Mutating a Nanobody Against a Bacterial DUF1830 Domain-Containing Protein

The target is a DUF1830 domain-containing protein from Bacteria.

Target sequence: MISSFELWLETEEYETDLDVTDPCDNFCSIAVTLADGRRYAMNVWTFNFLPLARYDDNYDIREGQEPAKYVLPPDLFVERLDRATLETVIVDLLAKNLMNPNWLCQPD

Starting nanobody, numbered sequentially along the chain: QVQLQESGGGLVQPGGSLRLSCAASGFVSSINTMRWYRQAPGEEREFVAFIIRSYGTTNYADSVKGRFTISRDNGKNTLYLQMNSLKPEDTAVYFCVAVDNNARPSWGQGTQVTVSS

This is the structural model for those sequences.
Amino acid sequence: MISSFELWLETEEYETDLDVTDPCDNFCSIAVTLADGRRYAMNVWTFNFLPLARYDDNYDIREGQEPAKYVLPPDLFVERLDRATLETVIVDLLAKNLMNPNWLCQPD
Amino acid sequence: QVQLQESGGGLVQPGGSLRLSCAASGFVSSINTMRWYRQAPGEEREFVAFIIRSYGTTNYADSVKGRFTISRDNGKNTLYLQMNSLKPEDTAVYFCVAVDNNARPSWGQGTQVTVSS
């Protein structure tokens, strides 16, 4: 049985088609709300975003820039930041009981 | 709650520069990321730039790369957008958005940028 949930995806706040955004090189926040009202919030990166995340003020890796010596990780890495991929990932996390309790939103 | 106030918009000639500011107040310690969006009349909102508060990591829309720089003032909870080499197609209302640690966005009211001869 497929779990019922609502997915909020930050990148959908401004995107209208795939030509404007590369879903394989991105970062966003997501929220997953379960039928019982539990809401999980997490920072999600693509695997390809990680090397870009080492640079301040620059989305390209350019010669002469010194990369950061460390990067604090997101909550979740995925291949692509699109709705279909994230829904598949969330279904799998729920089925395996891998939703991290630390992602659970605090009450207002 | 987080409240956002943009400023620094105005009229500028092509090739000119402007610096936008977004001052955050309220429960600012809960802010995870901050972004700039823009919206021209009759168009949908488009992403401009973001910065991850904790890491300082930045990213830009292809249309503004090399011309715009996002930055922040750690002591003032203020986000900046330095816009250089402005073009008429940069004309829009620019919005600041903060997303908190619970993935809840807060929007500013916007500031108008107009680039024309």
């Amino acid at each position: 049985m497929i779990s019922s949930f609502e997915l909020w995806l930050e990148t959908e706040e401004y995107e209208t088609d795939l030509d404007v955004t590369d879903p394989c090189d991105n970062f966003c926040s997501i929220a997953v709300t379960l039928a019982d009202g539990r809401r999980y919030a997490m920072n999600v990166w693509t695997f390809n975003f990680l090397p870009l995340a080492r640079y301040d003020d620059n989305y390209d890796i350019r010669e002469g820039q010194e990369p950061a010596k460390y990067v604090l990780p997101p909550d979740l890495f995925v291949e692509r930041l699109d709705r279909a991929t994230l829904e598949t990932v969330i279904v799998d996390l729920l089925a395996k009981n891998l939703m991290n309790p630390n992602w659970l939103c605090q009450p207002d | 709650q987080v409240q956002l106030q943009e400023s620094g918009g105005g009229l500028v000639q092509p090739g000119g520069s402007l610096r936008l500011s977004c001052a955050a107040s309220g429960f600012v310690s809960s802010i995870n990321t901050m972004r700039w969006y823009r919206q021209a009349p009759g168009e949908e909102r488009e992403f401009v730039a973001f910065i991850i508060r904790s890491y300082g990591t930045t990213n830009y829309a292809d249309s503004v790369k090399g011309r715009f720089t996002i930055s922040r003032d750690n002591g003032k909870n203020t986000l900046y957008l330095q816009m250089n080499s402005l073009k008429p197609e940069d004309t829009a209302v620019y919005f600041c958005v903060a997303v908190d640690n619970n993935a809840r966005p807060s929007w500013g009211q916007g500031t108008q940028v107009t680039v024309s001869s």

A structure prediction model produced every structure and binding outcome described here; none was measured.

1. The first mutant puts Gly56Leu/Ala103Pro/Pro105Asn into the starting design, which serves as the first incumbent. Position 56 is in CDR2, the other two in CDR3. Seemingly, the Gly56Leu/Ala103Pro/Pro105Asn variant's affinity for the target is lower than the incumbent's, so the starting design stays. In it, Ala103 packs against the target's Trp8 and its backbone hydrogen-bonds to target Arg39, while Gly56 and Pro105 make only slight contact. The mutant's binding pose is not predicted reliably, so its new contacts are unknown. Perhaps proline's rigid backbone does not suit position 103, but the three mutations cannot be separated.

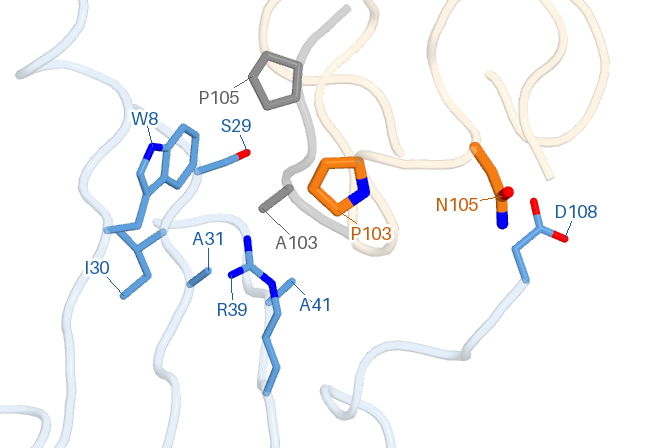
Close-up of Ala103Pro and Pro105Asn, with old side chains in gray, new ones in orange and target residues, including Trp8, Arg39 and Asp108, in blue. Each close-up shows one of several predicted models, with close polar atoms joined by dashes; the text goes by what most predictions agree on, which may be fewer bonds.

2. The next mutant carries Tyr55Phe/Gly56Arg/Ala103Tyr, with two neighbors in CDR2 and one residue in CDR3. The complex formed by the target and the binder bearing these mutations is likely looser than with the incumbent, which is retained. Tyr55 starts with marginal contact to the target's Asp56 and Leu72, and Gly56 with marginal contact to Asp56 and Asp57. Ala103 is the better anchored of the three, against Trp8 and Arg39. Where the new side chains settle is uncertain. One possible reason for the loss is size, since tyrosine is far bulkier than the alanine it replaces beside Trp8.

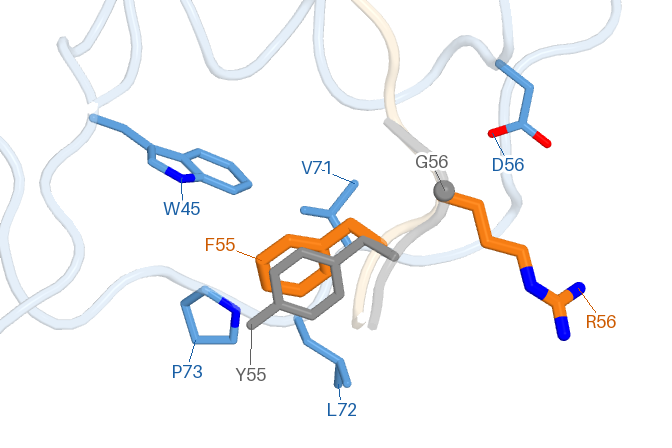
Close-up of Tyr55Phe and Gly56Arg, the mutant laid onto the incumbent's pose, with target residues Trp45, Asp56, Leu72 and Pro73.

3. Phe50Tyr/Tyr55Ser/Asn102Tyr changes two CDR2 residues and one in CDR3. Adding Phe50Tyr/Tyr55Ser/Asn102Tyr to the binder should make binding weaker, and the starting design remains the incumbent. There, Phe50 packs on the target's Phe27 and Phe49, and Asn102 touches Cys105 while its backbone hydrogen-bonds to Arg39. Tyr55 has little to lose. The model cannot place this mutant with confidence. Tyrosine at position 50 adds a polar hydroxyl to a ring that sits between two phenylalanines, which may be unwelcome, though either of the other mutations could matter as much.

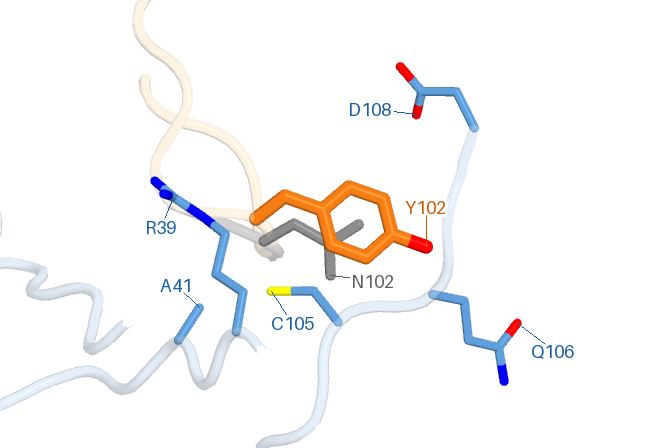
Close-up of Asn102Tyr with target residues Arg39, Ala41, Cys105, Gln106 and Asp108.

4. Thr33Glu/Arg35Val/Gly56Tyr alters two CDR1 residues and one in CDR2. Carrying Thr33Glu/Arg35Val/Gly56Tyr, the binder is predicted to bind worse than the incumbent, so none of the three is carried forward. Arg35 begins with a salt bridge to the target's Glu10 and a side-chain hydrogen bond to the backbone of Phe27. Thr33 packs on that same Phe27, and Gly56 lies at the margin. The mutant has no dependable pose. The likeliest reason is that valine has no charge with which to answer Glu10.

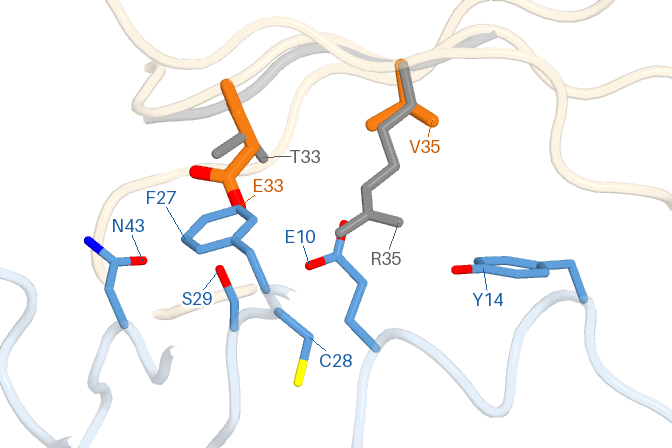
Close-up of Thr33Glu and Arg35Val, the mutant laid onto the incumbent's pose, with target residues Glu10, Tyr14, Phe27 and Asn43.

5. Ile52Pro/Gly56Asp/Pro105Thr places two mutations in CDR2 and one in CDR3. Consequence of Ile52Pro/Gly56Asp/Pro105Thr: weakened binding, according to the prediction, and the starting design is still the incumbent. Ile52 initially packs on the target's Phe27 and Trp45. Gly56 and Pro105 have only slight contacts, the former with Asp56 and Asp57 of the target, the latter with Trp8. What replaces these contacts cannot be read from the uncertain pose. An aspartate at binder position 56 would bring negative charge toward two target aspartates, a plausible but unisolated cause.

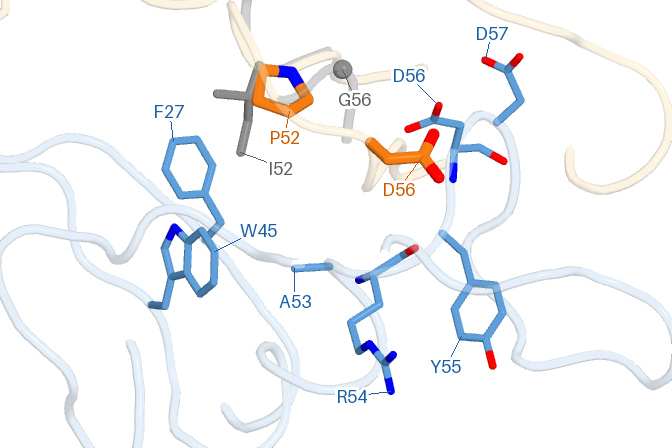
Close-up of Ile52Pro and Gly56Asp, the mutant laid onto the incumbent's pose, with target residues Phe27, Trp45, Asp56 and Asp57.

6. Tyr55Asp/Thr57Ile/Asn59Arg lies entirely within CDR2. Seemingly, this variant's affinity for the target is far higher than the incumbent's, and all three mutations are carried forward. Asn59 had only a loose contact with the target's Phe49; Arg59 forms salt bridges with Asp25 and Asp57 and packs on Phe49. Ile57 keeps the packing on Phe49 and Ala53 and adds Trp45, but gives up Thr57's hydrogen bond to the backbone of Ala53. Asp55 still makes only minor contact, now with Leu72. The new positive charge facing target aspartates probably helps, but the gain belongs to the set.

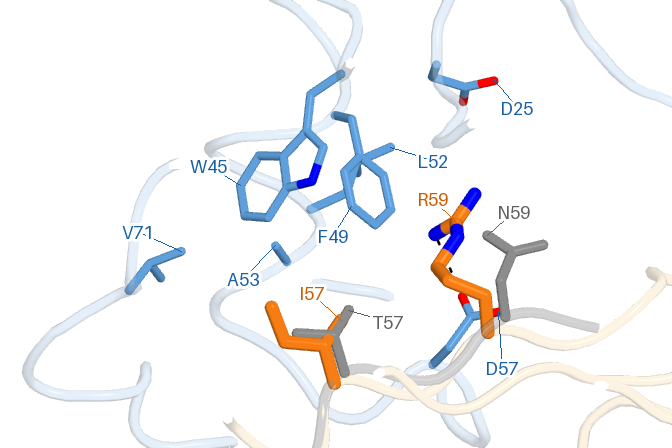
Close-up of Thr57Ile and Asn59Arg with target residues Asp25, Trp45, Phe49, Ala53 and Asp57.

7. Ile52Thr/Val97Pro/Arg104Asn is tested on this new incumbent, with one mutation in CDR2 and two in CDR3. The complex formed by the target and the binder bearing these mutations is likely much looser than with the incumbent, which is unchanged. Before mutation, Ile52 packs on the target's Phe27 and Val97 on Tyr14. Arg104 has a mixed position, near the like charge of Arg39 but salt-bridged to Asp108. The model settles on no clear pose for the mutant. Threonine is smaller and more polar than isoleucine, so weaker packing on Phe27 may contribute.

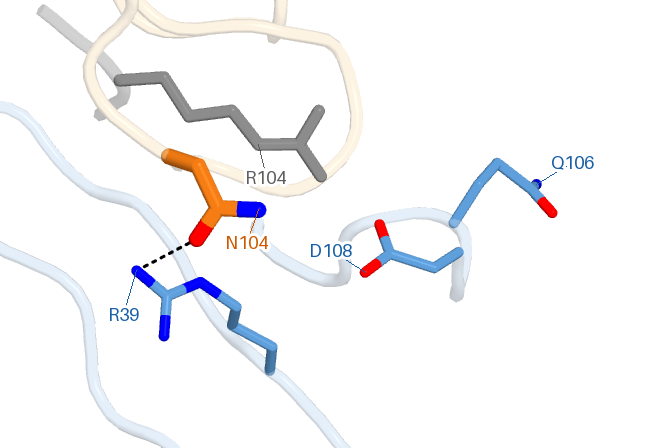
Close-up of Arg104Asn with target residues Arg39, Gln106 and Asp108.

8. Phe50Met/Ile52Val/Arg59His is a mutant confined to CDR2. Adding Phe50Met/Ile52Val/Arg59His to the binder should make binding much weaker, and the incumbent keeps Phe50, Ile52 and Arg59. The first two pack on the target's Phe27, while Arg59 holds its salt bridges to Asp25 and Asp57. The mutant's contacts remain unresolved. Histidine is shorter than arginine and mostly uncharged at neutral pH, so it may be a poorer partner for the two aspartates. The two trimmed hydrophobic side chains could also share the blame.

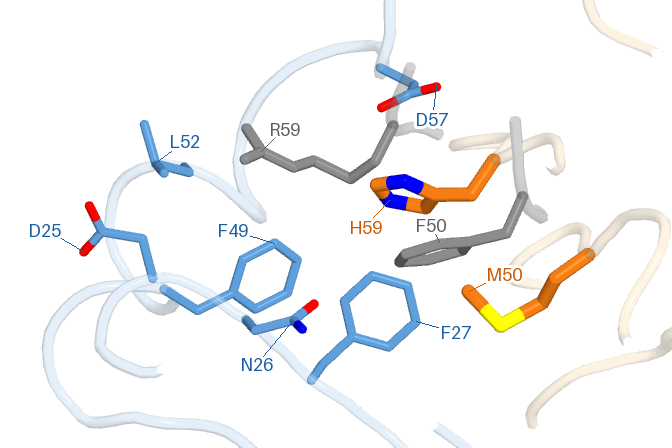
Close-up of Phe50Met and Arg59His with target residues Asp25, Phe27, Phe49, Leu52 and Asp57.

9. Arg35Met/Ile57Met/Thr58Lys combines a CDR1 mutation with two in CDR2. Carrying Arg35Met/Ile57Met/Thr58Lys, the binder is expected to bind far worse than the incumbent, which stays in place. Arg35 is salt-bridged to the target's Glu10 and packs on Tyr14. Ile57 packs on Trp45, Phe49 and Ala53, whereas Thr58 only brushes Asp56 and Asp57. No trustworthy pose shows what the replacements do. Methionine can still offer a greasy surface at position 35 but not a positive charge, so losing the partner of Glu10 is a reasonable suspect.

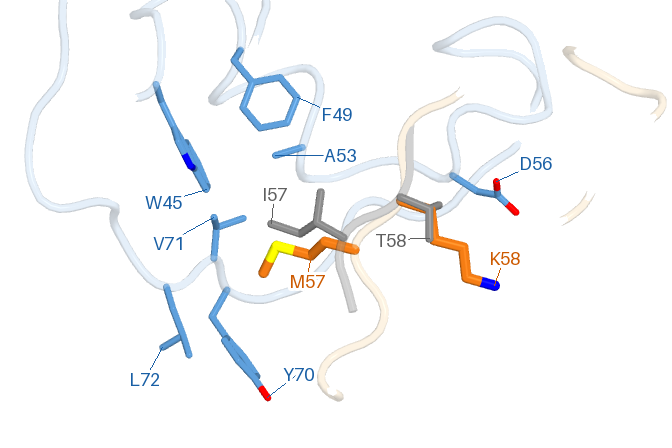
Close-up of Ile57Met and Thr58Lys, the mutant laid onto the incumbent's pose, with target residues Trp45, Phe49, Ala53 and Asp56.

10. Ile52Tyr/Asp55Glu/Ala103Phe changes two positions in CDR2 and one in CDR3. Consequence of Ile52Tyr/Asp55Glu/Ala103Phe: strongly weakened binding, as modelled, and the incumbent is kept. Ile52 packs on the target's Phe27, Asp55 has slight contact with Leu72, and Ala103 sits on Trp8 with its backbone hydrogen-bonded to Arg39. The pose of the mutant is too uncertain to compare. Asp55Glu preserves the charge, so the two larger aromatic side chains look like the more drastic changes; their bulk may not be accommodated.

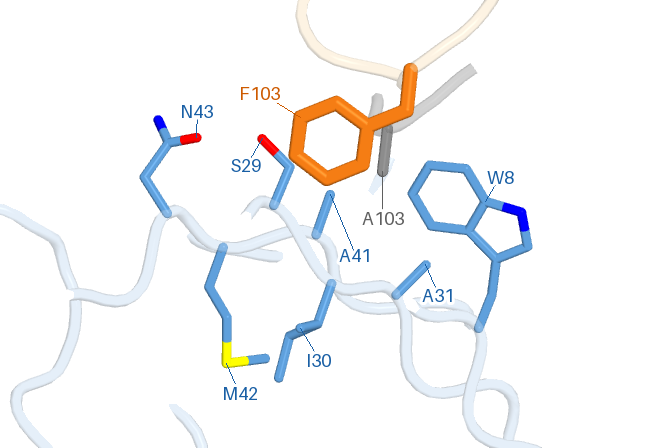
Close-up of Ala103Phe with target residues Trp8, Ile30, Ala31, Ala41 and Asn43.

11. Ser54Arg is a single mutation in CDR2. Seemingly, the Ser54Arg variant's affinity for the target is higher than the incumbent's, and Arg54 is carried forward. Ser54 has no lasting contact with the target. Arg54 packs on the target's Leu72, and its side chain hydrogen-bonds to the backbone of Leu72 and Pro73. With nothing else mutated, the predicted gain can be assigned to this position. A long side chain with a polar end probably reaches a surface that serine is too short to use.

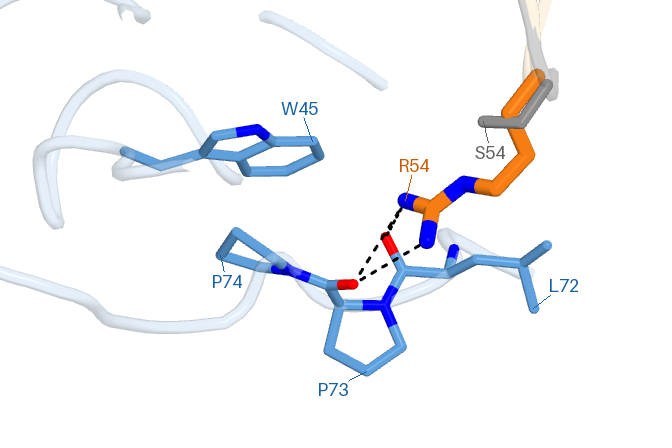
Close-up of Ser54Arg with target residues Trp45, Leu72, Pro73 and Pro74.

12. Arg53Asn/Arg59Lys/Pro105Ile makes two mutations in CDR2 and one in CDR3. The complex formed by the target and the binder bearing these mutations is likely tighter than with the incumbent, so all three are carried forward. Position 53 has no stable target contact before or after. Lys59 keeps the salt bridge to the target's Asp57 and hydrogen-bonds to the backbone of Leu52 and Tyr55. Ile105 extends Pro105's packing on Trp8 to Glu13 and Tyr14. Some contacts elsewhere disappear, including Ile57 with Trp45. The broader hydrophobic contact of Ile105 may help, but no mutation is tested alone.

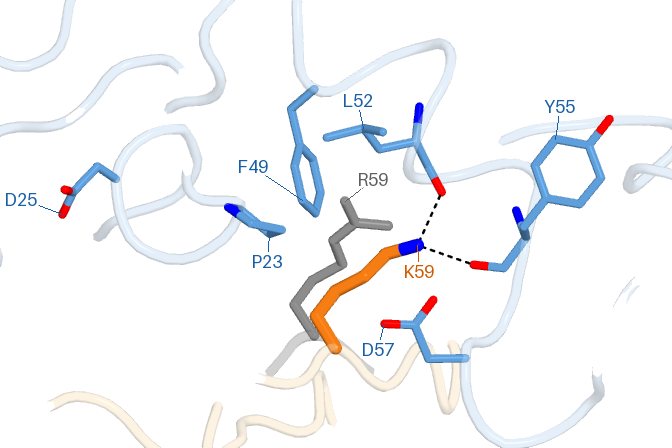
Close-up of Arg59Lys with target residues Pro23, Asp25, Phe49, Leu52, Tyr55 and Asp57.

13. Asn32Leu/Gly56Val/Ile105Val touches CDR1, CDR2 and CDR3 once each. Adding Asn32Leu/Gly56Val/Ile105Val to the binder should make binding much weaker, leaving the incumbent as it was. Asn32's hydrogen bond to the target's Asn43 gives way to mere packing by Leu32. Val56 has the same slight contact with Asp56 as glycine had. Val105 stays on Trp8 but loses Glu13 and Tyr14, perhaps because it is smaller than isoleucine. Farther away, Arg35 loses hydrogen bonds to the backbone of Cys24 and Phe27, and Arg45 loses one to that of Glu13.

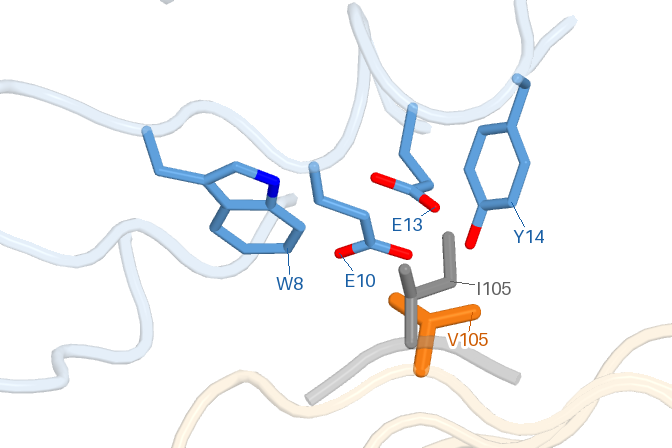
Close-up of Ile105Val with target residues Trp8, Glu10, Glu13 and Tyr14.

14. Arg35Gly/Phe50Asp/Arg54Gly mutates one CDR1 residue and two in CDR2. Carrying Arg35Gly/Phe50Asp/Arg54Gly, the binder is predicted to bind far worse than the incumbent, which is retained. Each original side chain is well engaged: Arg35 with the target's Glu10 and Tyr14, Phe50 with Pro23, Cys24 and Phe49, and Arg54 with Leu72 and Pro73. The mutant lacks a reliable pose. The simplest inference is that two glycines without side chains, and a charged aspartate in a hydrophobic spot, cannot replace what is removed.

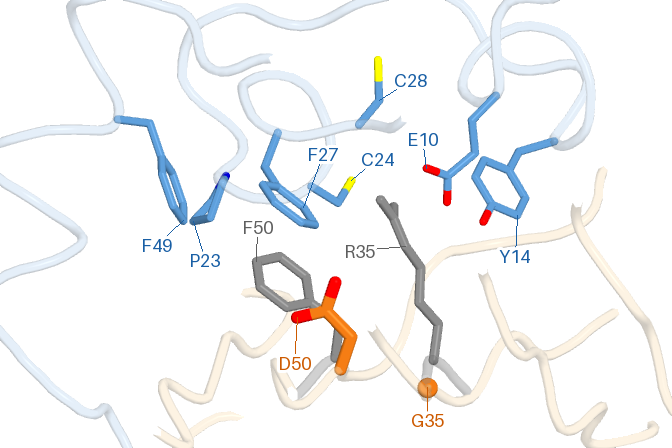
Close-up of Arg35Gly and Phe50Asp, the mutant laid onto the incumbent's pose, with target residues Glu10, Tyr14, Pro23, Cys24 and Phe49.

15. Lys59Glu/Val97Asp/Asn101Tyr puts one mutation in CDR2 and two in CDR3. Consequence of Lys59Glu/Val97Asp/Asn101Tyr: severely weakened binding, by prediction, with the incumbent unchanged. Lys59 forms a salt bridge with the target's Asp57 and packs on Pro23 and Leu52. Val97 packs on Tyr14, and Asn101 only grazes Ala41. The mutant's pose is unclear. Glutamate reverses the charge at position 59 and should repel Asp57, a likely contributor, although Val97Asp also puts a charge where a hydrophobic side chain was.

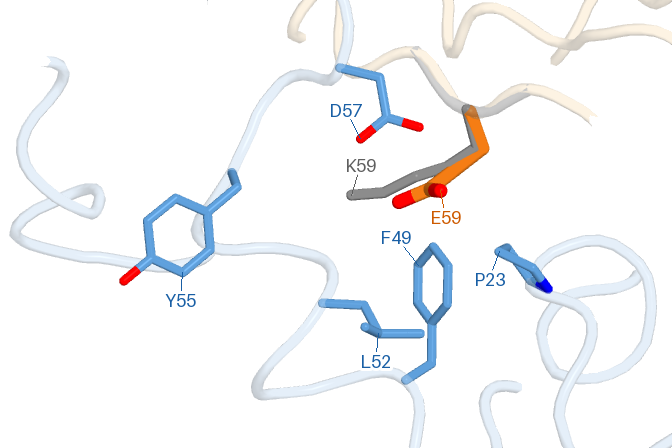
Close-up of Lys59Glu, the mutant laid onto the incumbent's pose, with target residues Pro23, Phe49, Leu52, Tyr55 and Asp57.

16. Thr33Leu/Ile52Val/Arg104Ile spreads its mutations over CDR1, CDR2 and CDR3. Seemingly, this variant's affinity for the target is lower than the incumbent's, so it is set aside. Leu33 still packs on the target's Phe27. Val52 also keeps Phe27 but loses Phe49, plausibly because it is smaller. Ile104 removes the like charge near Arg39 and makes only faint contact there. Elsewhere, Ile57 gains Trp45 and Phe49, while Arg35 loses its hydrogen bond to the backbone of Cys24 and Thr58 its bond to Asp56. The contacts are mixed and do not single out a cause.

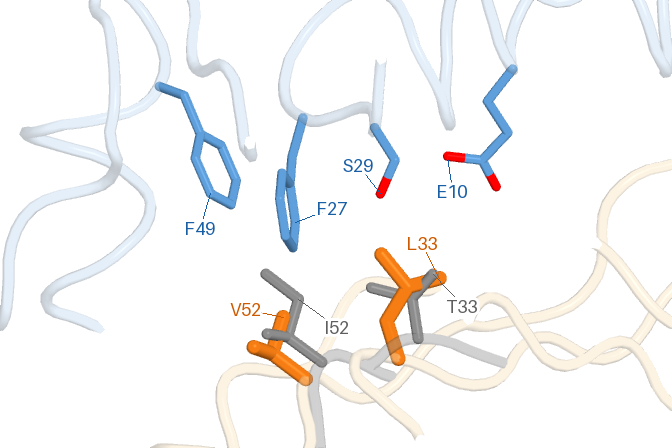
Close-up of Thr33Leu and Ile52Val with target residues Glu10, Phe27, Ser29 and Phe49.

17. Val99Tyr is a lone mutation in CDR3. The complex formed by the target and the binder bearing Val99Tyr is likely far looser than with the incumbent, which keeps its valine. Val99 packs on the target's Glu10; Tyr99 packs on Glu10, Trp8 and Ser29. Yet Arg35 loses its hydrogen bonds to the backbone of Cys24 and Phe27, and Arg45 loses its bond to that of Glu13. The larger ring may gain local contact at the expense of its surroundings. Here the predicted loss does belong to one mutation.

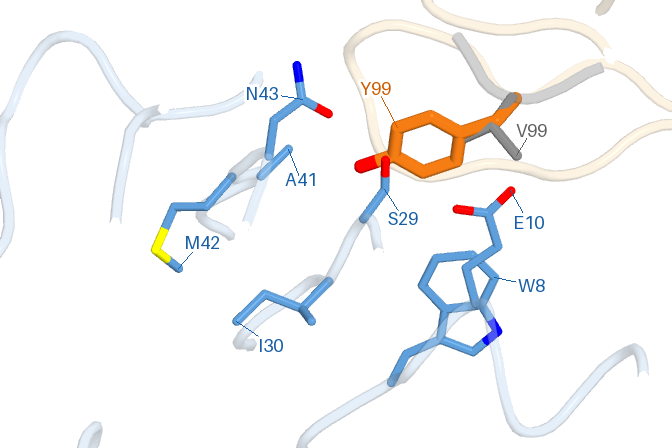
Close-up of Val99Tyr with target residues Trp8, Glu10, Ser29, Ala41 and Asn43.

18. Asn53Ile/Lys59Asn/Ile105Pro changes two CDR2 residues and one in CDR3. Adding Asn53Ile/Lys59Asn/Ile105Pro to the binder should make binding much weaker, and the incumbent stands. Position 53 again lacks a steady target contact. Asn59 loses the salt bridge to the target's Asp57 and keeps only loose contacts, as expected for a shorter, uncharged side chain. Pro105 holds on to Trp8 but not Glu13 or Tyr14. Ile57 gains packing on Trp45 and Phe49, while Phe50 loses Pro23 and Cys24. The separate contributions remain unknown.

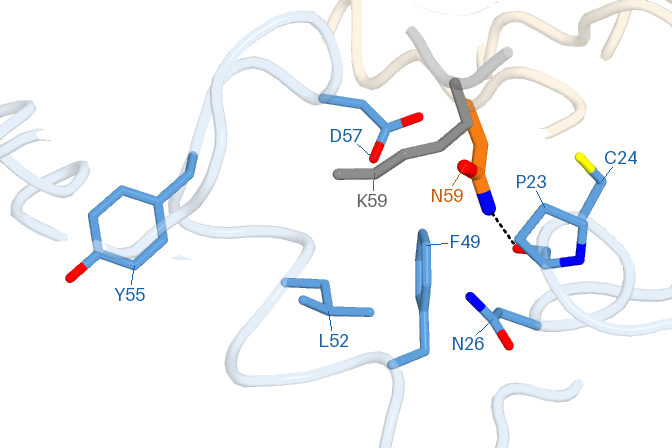
Close-up of Lys59Asn with target residues Pro23, Cys24, Phe49, Leu52, Tyr55 and Asp57.

The overall best is the mutant from paragraph 12, predicted to bind far better than the starting design. It carries Arg53Asn/Ser54Arg/Tyr55Asp/Thr57Ile/Asn59Lys/Pro105Ile relative to the start.

Final sequence: QVQLQESGGGLVQPGGSLRLSCAASGFVSSINTMRWYRQAPGEEREFVAFIINRDGITKYADSVKGRFTISRDNGKNTLYLQMNSLKPEDTAVYFCVAVDNNARISWGQGTQVTVSS

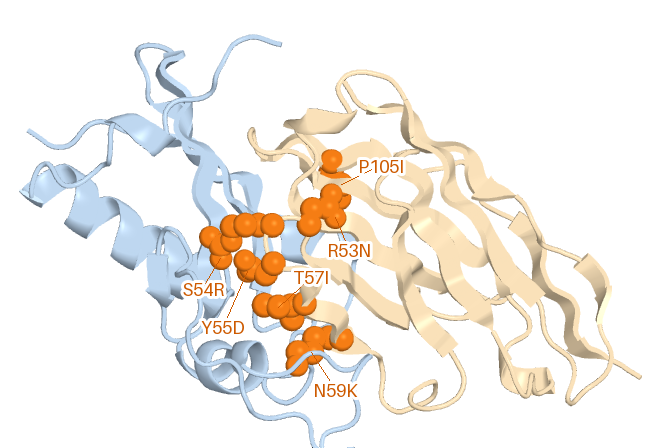
The whole final complex, with the target in pale blue, the binder in pale orange and the side chains that differ from the start as orange spheres.

What this target wants from a binder

The predictions favor positive charge at two binder positions that face acidic target residues. Arg35 pairs with Glu10, and every mutant that replaces it is predicted to be weaker. Position 59 pairs with Asp57: arginine and lysine appear in the improved sets, whereas histidine, glutamate and a return to asparagine appear in much weaker ones. Arg54 is the clearest gain, because it was tested alone; a long side chain there can reach Leu72 and Pro73.

Between these charges, the predictions favor hydrophobic side chains. Phe50 and Ile52 cover the region around Phe27 and Phe49, and no replacement tried at either belongs to an improved mutant. Ile57 suits the area near Ala53, and Val97 lies against Tyr14. Ile105 spans Trp8, Glu13 and Tyr14, while valine and proline there reach less of that surface. These readings stay tentative, since the mutations came in groups.

Size deserves equal care. Val99 should stay small: tyrosine, tested alone, is predicted to be far worse despite touching more of the target. Ala103 also seems best left small, as proline, tyrosine and phenylalanine all occur in weaker sets, and its backbone, like that of Asn102, hydrogen-bonds to Arg39. Gly56 gained nothing visible from leucine, arginine, tyrosine, aspartate or valine, though none was isolated.

The things to avoid, then, are losing or reversing the charges opposite Glu10 and Asp57, putting acidic or shortened side chains into the hydrophobic patch, and adding bulk at positions 99 and 103. More contacts at one residue do not guarantee a better predicted complex; the neighbors must keep theirs too.